# Reshaping a nanobody against a DUF3145 family protein

The starting design was a 118-residue nanobody, lying across helices and neighbouring strands of a DUF3145 family protein from Actinomycetospora.

Target: MSAVPVSIVFHRFGAHAQPVLSDELREQGFRRRFGETDTALRIGEVYGHHQDLVIADQLANRLRDLDPTAVFEIVVAPTGEYDGDRIVIDPDLGEYDSGADHAGRALLLADDVITNLEFAAAQITAGRDPAAVLAELDRAVGGPWQRRLAELRDPHRRATTPAHAHP

Starting nanobody: EVQLVESGGGLVQPGGSLRLSCAASDYTVGTNVMGWYRQAPGKGREFVAAINPDGITVYADSVKGRFTISRDNSKNTVYLQMNSLRAEDTAVYYCAAQKGSSPRFAYWGQGTQVTVSS

A model of the two together, with the target as the first chain:
């Protein structure tokens, strides 16, 4: 069994779910990566783990079950010749899955993107509405998730949200 | 747990045919893009063919007109019919499936060996 670094960042969670989410991360061995080892879960803080890990998909499903309204990212660091993994969970958009570099940024293989462009061209040729095909391509490169995370990080929006959503 | 299991590989002479099968479990064939990749010894993994939920297919130029991807949703299985096989088609063939909206192929089979030689 190989251990790989895993990190998680919450962008939104229900205030009533904070203790149960915090306890779950602690029980799984996650610790805040920077600053005080406070047990209280905070939005925007990176929580890291490097030992005997639960598979990222299973962790994501468990966190969803604990708070179905949560928005979060899980990053599995690259190891050797394999790319890492990045999972973004949003209750309305669903899951977006990509590779990850050593900095946790999303990676997509060019060949995978080219395959989707070829499908897009074939779908338009077959009579599909080009606007619908473009929306599918936007989703394929993670557009809606990127825009959702940008919205949740916006300081103005965080300032106008309930007090505990602004740690 | 999603599993993709390939079968149908083997040894065949040039000009021959093989049909590969990919049986899926815990994954519903037809709900997302599935495809075939291959890897020859010492080479990188190469795209072969893919099929989307609407049944639209795309092929690598090297196999167009010779290979056909298809699926049978009732058997939860994807197929690759390979005709007019050539020595350069020798490789391990992998079934792969996309997850969610991402173009990333997240699920992979163990592969089945195809060898084309006299």

All structures and outcomes here were computed, and none was tested at the bench. Numbering is sequential along each chain, not by an antibody scheme.

The binder's V33, A50, N52, I56 and V58 surrounded F119 on a target helix, while framework Y37 and F47 met target D112 and T115. In CDR3, K99 and R104 paired with target acids, and the residues between them reached target Y96, L108, A140 and W145.

## 1. S101I

Binder S101, in CDR3, hydrogen-bonded to target R139 and lay against it and W145. After the replacement, predicted affinity was higher. Isoleucine gave up the hydrogen bond but kept both neighbours, suggesting that tryptophan and the arginine's aliphatic stem rewarded nonpolar surface. This candidate became the parent sequence.

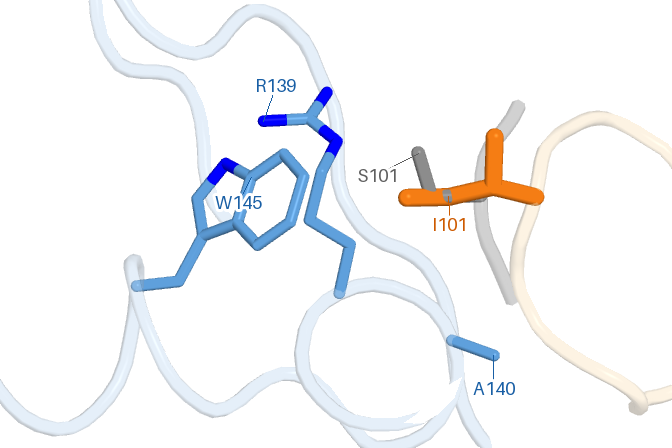
S101I beside target R139, A140 and W145, with the old side chain gray, the new one orange and the target blue. The close-ups each come from a single predicted structure, whose polar contacts are dashed; some don't hold up in repeat predictions, and the text doesn't count them.

## 2. K99H/I101Y/R104K

Binder K99 formed salt bridges with target D57 and E95, R104 paired with target D85, and I101 lay on target R139 and W145. The computed verdict was strongly destabilizing for binding. No reliable pose emerged; weakened charge pairing or tyrosine's bulk could have been responsible.

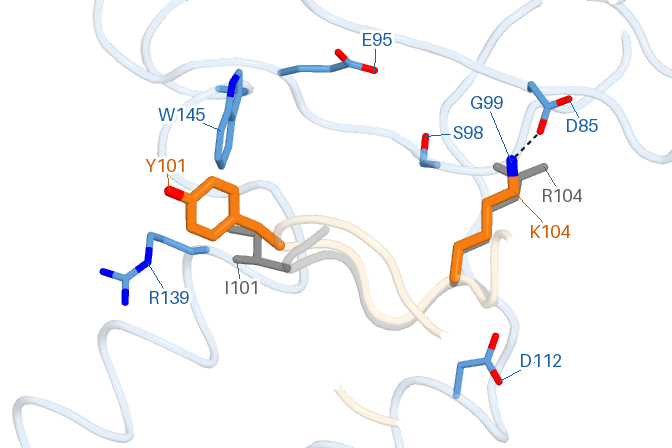
R104K and I101Y with target D85, E95, R139 and W145.

## 3. V33Q/V58K/F105H

Both valines touched target F119, V58 also met target E118, and F105 grazed target D112. This candidate was predicted to bind far more loosely. It could not be placed with confidence, though longer polar side chains plausibly suited the F119 ring poorly.

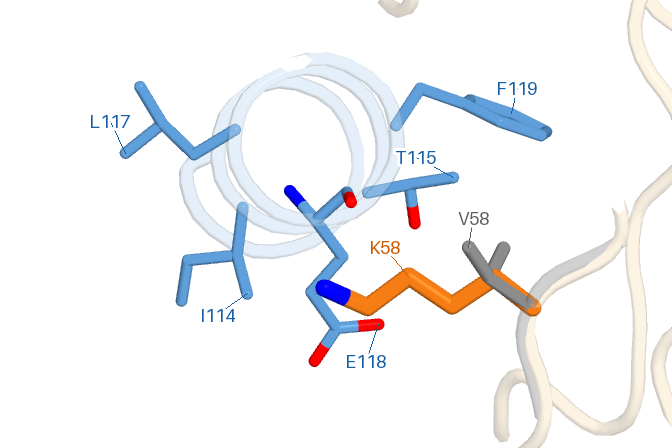
V58K, laid onto the parent's pose, near target E118 and F119.

## 4. S102I/R104F/Y107K

Binder S102 touched target Y96 and hydrogen-bonded to the D97 backbone, R104 paired with target D85, and Y107 had no lasting partner. Modelling suggested that these replacements loosened binding greatly. The geometry was uncertain, but neither isoleucine nor phenylalanine could supply those polar side-chain interactions, a likely cost.

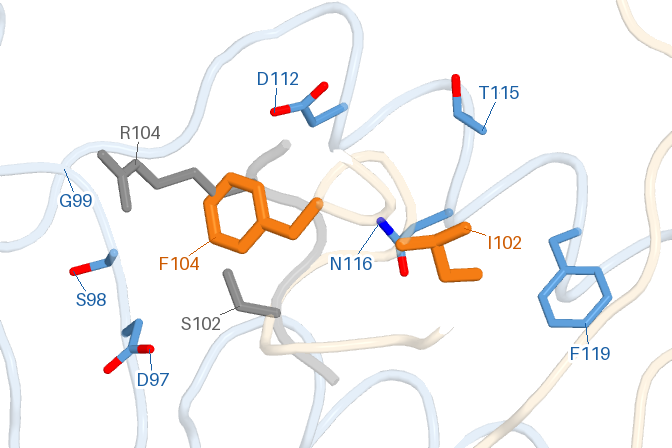
R104F and S102I with target D97, S98, G99 and D112.

## 5. V33T/P103V/F105L

Binder V33 touched target F119, P103 sat among target L108, D112, V113, N116 and A140, and F105 grazed D112. As a variant of the parent sequence, this was a stronger predicted binder, and it was carried forward.

T33 stayed on F119, V103 added a backbone-to-backbone hydrogen bond with A140, and L105 settled against D112. Binder Q98 and S102 gained hydrogen bonds to target N116 and Y96, while Y37 lost its bond to D112. Replacing proline frees a backbone NH, an attractive explanation, although no replacement was isolated.

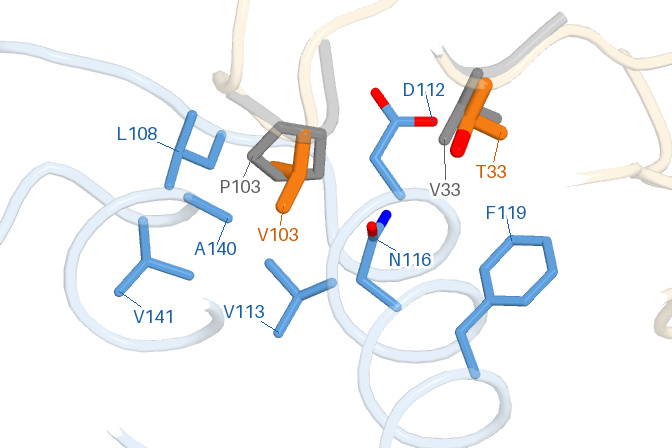
P103V and V33T with target L108, N116, F119 and A140.

## 6. I101S

Binder I101 rested on target R139 and W145. After the return to serine, predicted affinity was lower. Serine only brushed that patch, supporting the idea that isoleucine's larger nonpolar surface was useful.

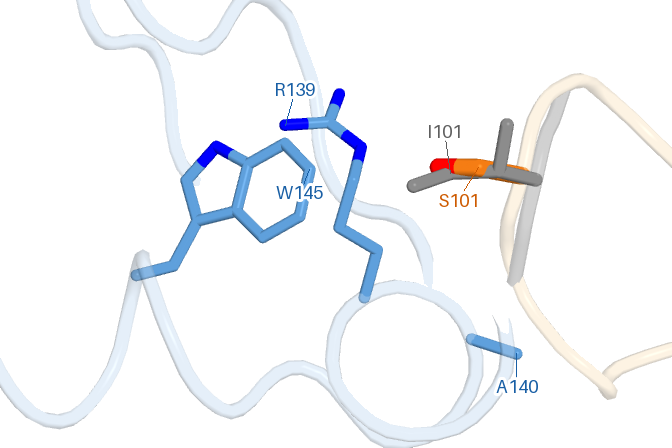
I101S beside target R139, A140 and W145.

## 7. A106G

Binder A106, in CDR3, only skimmed target D97. The change was judged roughly neutral for predicted binding, and the parent sequence stayed. Glycine had no persistent contact. Framework gains at target D111 and D112 may have offset CDR3 losses, including the K99 salt bridge to target E95.

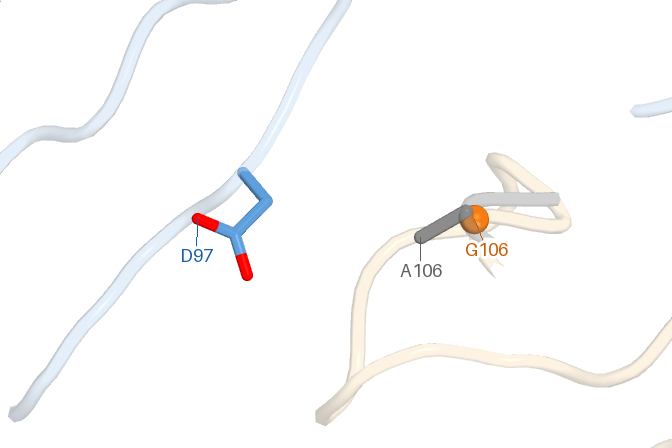
A106G beside target D97.

## 8. A50T/I56L/S102G

In CDR2, A50 touched target F119 and I56 spanned target F119, A122 and Q123; in CDR3, S102 hydrogen-bonded to target Y96 and D97. This combination was expected to bind much more loosely. With no dependable pose, disturbed packing around F119 and loss of the serine hydroxyl both remained possible causes.

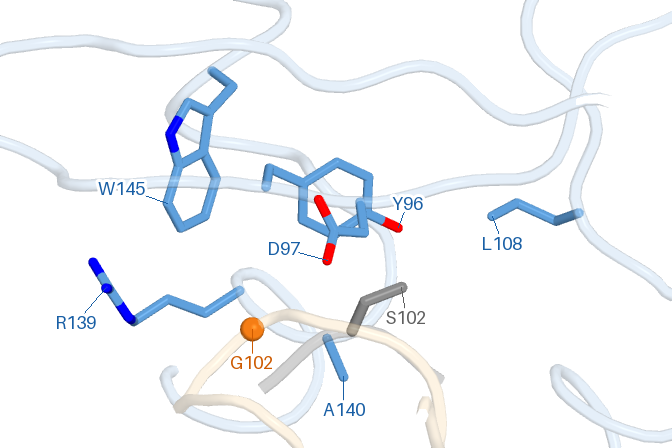
S102G with target Y96, D97 and A140.

## 9. T33Y

Binder T33, in CDR1, lay against target F119. The modelled complex suggested essentially unchanged binding, so threonine was retained. Tyrosine kept F119 and hydrogen-bonded to target N116, while binder Q98 lost its bond there and Y37 regained target D112. The position apparently had room for a ring, but the exchange brought no net benefit.

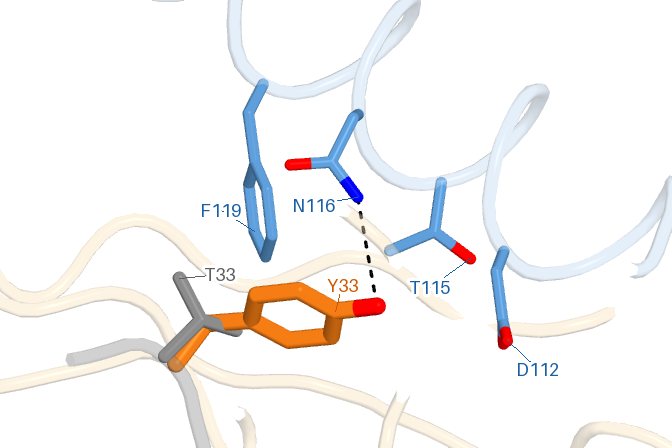
T33Y near target N116 and F119.

## 10. K99R/I101T/V103P

Binder K99 bridged target D57 and E95, I101 covered target R139 and W145, and V103 bonded to the target's A140 backbone. Against the parent sequence, this was a weaker predicted binder. R99 lost D57, T101 lost W145, and P103 lost the backbone hydrogen bond. Any of these could have contributed.

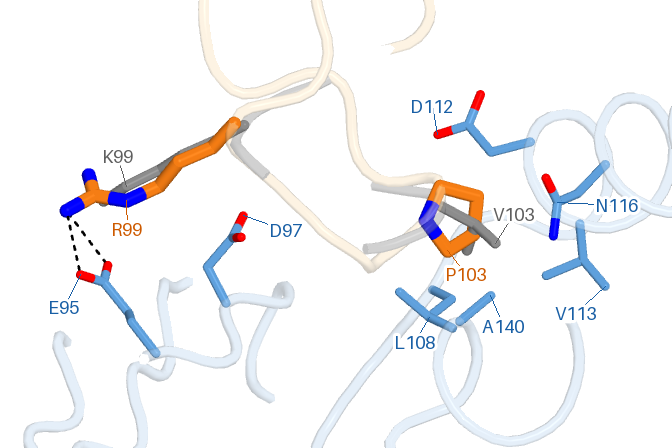
V103P and K99R with target E95, D97, L108 and A140.

## 11. I51L/Y59R/S102G

Binder I51 and Y59 grazed target F119 and E118 respectively, whereas S102 hydrogen-bonded to target Y96 and D97. After these replacements, computed affinity was lower. L51 remained peripheral, R59 found no steady partner, and G102 lost the serine's bonds. That loss seemed the likeliest cause, though it was not tested alone.

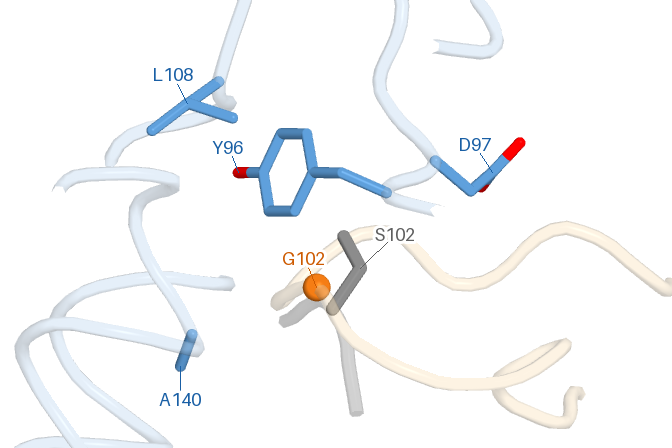
S102G beside target Y96, D97 and L108.

## 12. N52G/I101N/R104S

Binder N52 touched target F119, I101 touched target R139 and W145, and R104 paired with target D85 and D97. The prediction was a large destabilization of binding. G52 scarcely reached F119, and S104 lost the salt bridges. N101 bonded to R139 and still met W145, and binder D54 paired with target R128, but these evidently did not compensate.

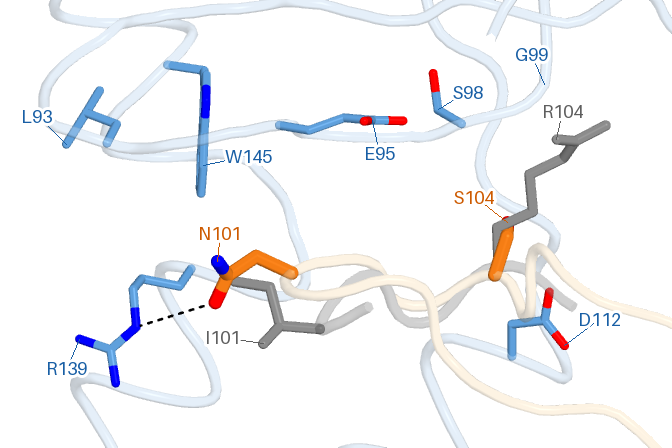
R104S and I101N with target S98, G99, R139 and W145.

## 13. N52L

Binder N52 sat against target F119. With leucine there, the nanobody was predicted to bind far more loosely. No trustworthy pose was available to explain why. Asparagine's shape or polarity may have supported the CDR2 loop in a way that hydrophobicity could not replace.

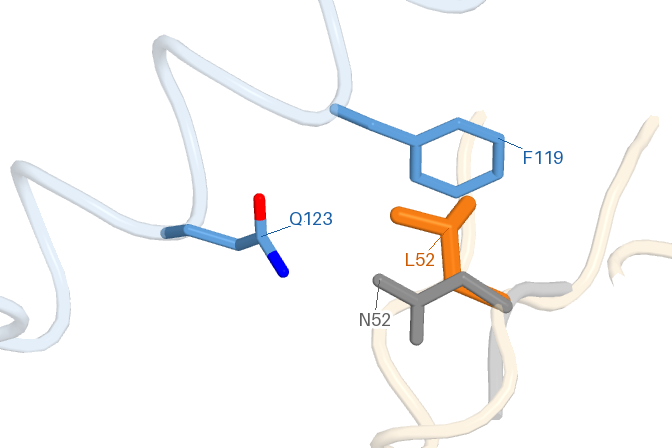
N52L, laid onto the parent's pose, near target F119 and Q123.

## 14. I56K

Binder I56 covered target F119, A122 and Q123. Modelling indicated that lysine loosened binding sharply, and left the pose unresolved. Putting a charge on this largely nonpolar helical patch, with target R128 nearby, was probably unfavourable.

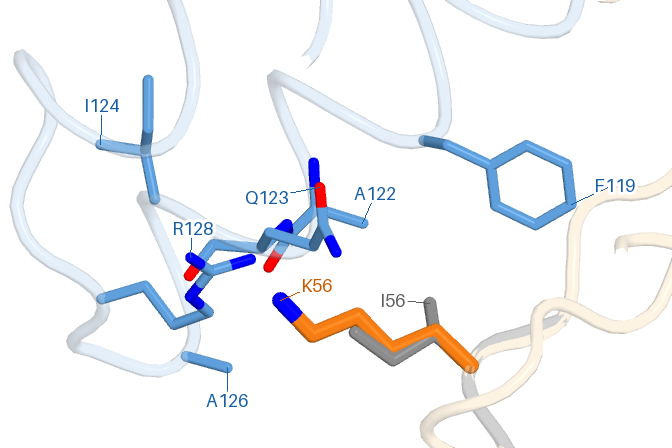
I56K, laid onto the parent's pose, near target F119, A122, Q123 and R128.

## 15. A50W/I56M/V103H

Binder A50 and I56 flanked target F119, and V103 nestled among target L108, D112, N116 and A140. This variant was a much weaker predicted binder than the parent sequence. It had no convincing placement; tryptophan or histidine may have overfilled sites held by small residues.

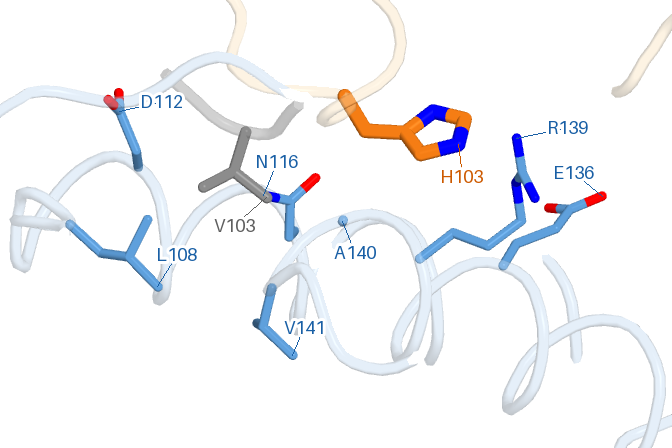
V103H among target L108, D112, N116 and A140.

## What the target wants

The best design was candidate 5, carrying V33T/S101I/P103V/F105L. It was predicted to bind far better than the start, with moderate confidence in its interface.

Final nanobody: EVQLVESGGGLVQPGGSLRLSCAASDYTVGTNTMGWYRQAPGKGREFVAAINPDGITVYADSVKGRFTISRDNSKNTVYLQMNSLRAEDTAVYYCAAQKGISVRLAYWGQGTQVTVSS

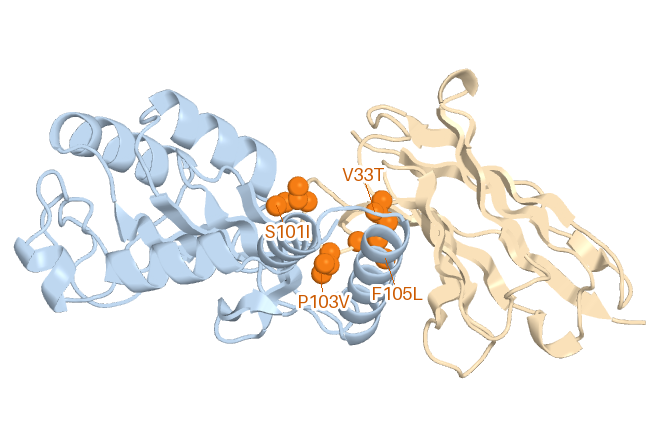
The final complex, with the target pale blue, the binder pale orange and side chains differing from the start as orange spheres.

Around target F119, the predictions favoured compact nonpolar residues at binder positions 50, 56 and 58, with asparagine at 52. Position 33 accepted either threonine or tyrosine.

In CDR3, they favoured isoleucine at 101 against target R139 and W145, the best-isolated gain. Combined replacements also pointed to keeping K99 and R104 for the target's acids, S102 for hydrogen bonds to its strand, and V103 for packing and backbone pairing at target A140, alongside L105.

They disfavoured leucine at 52, lysine at 56 and serine at 101. Less certainly, they argued against bulk at 50 or 103, proline at 103, and stripping the polar groups from 102 and 104.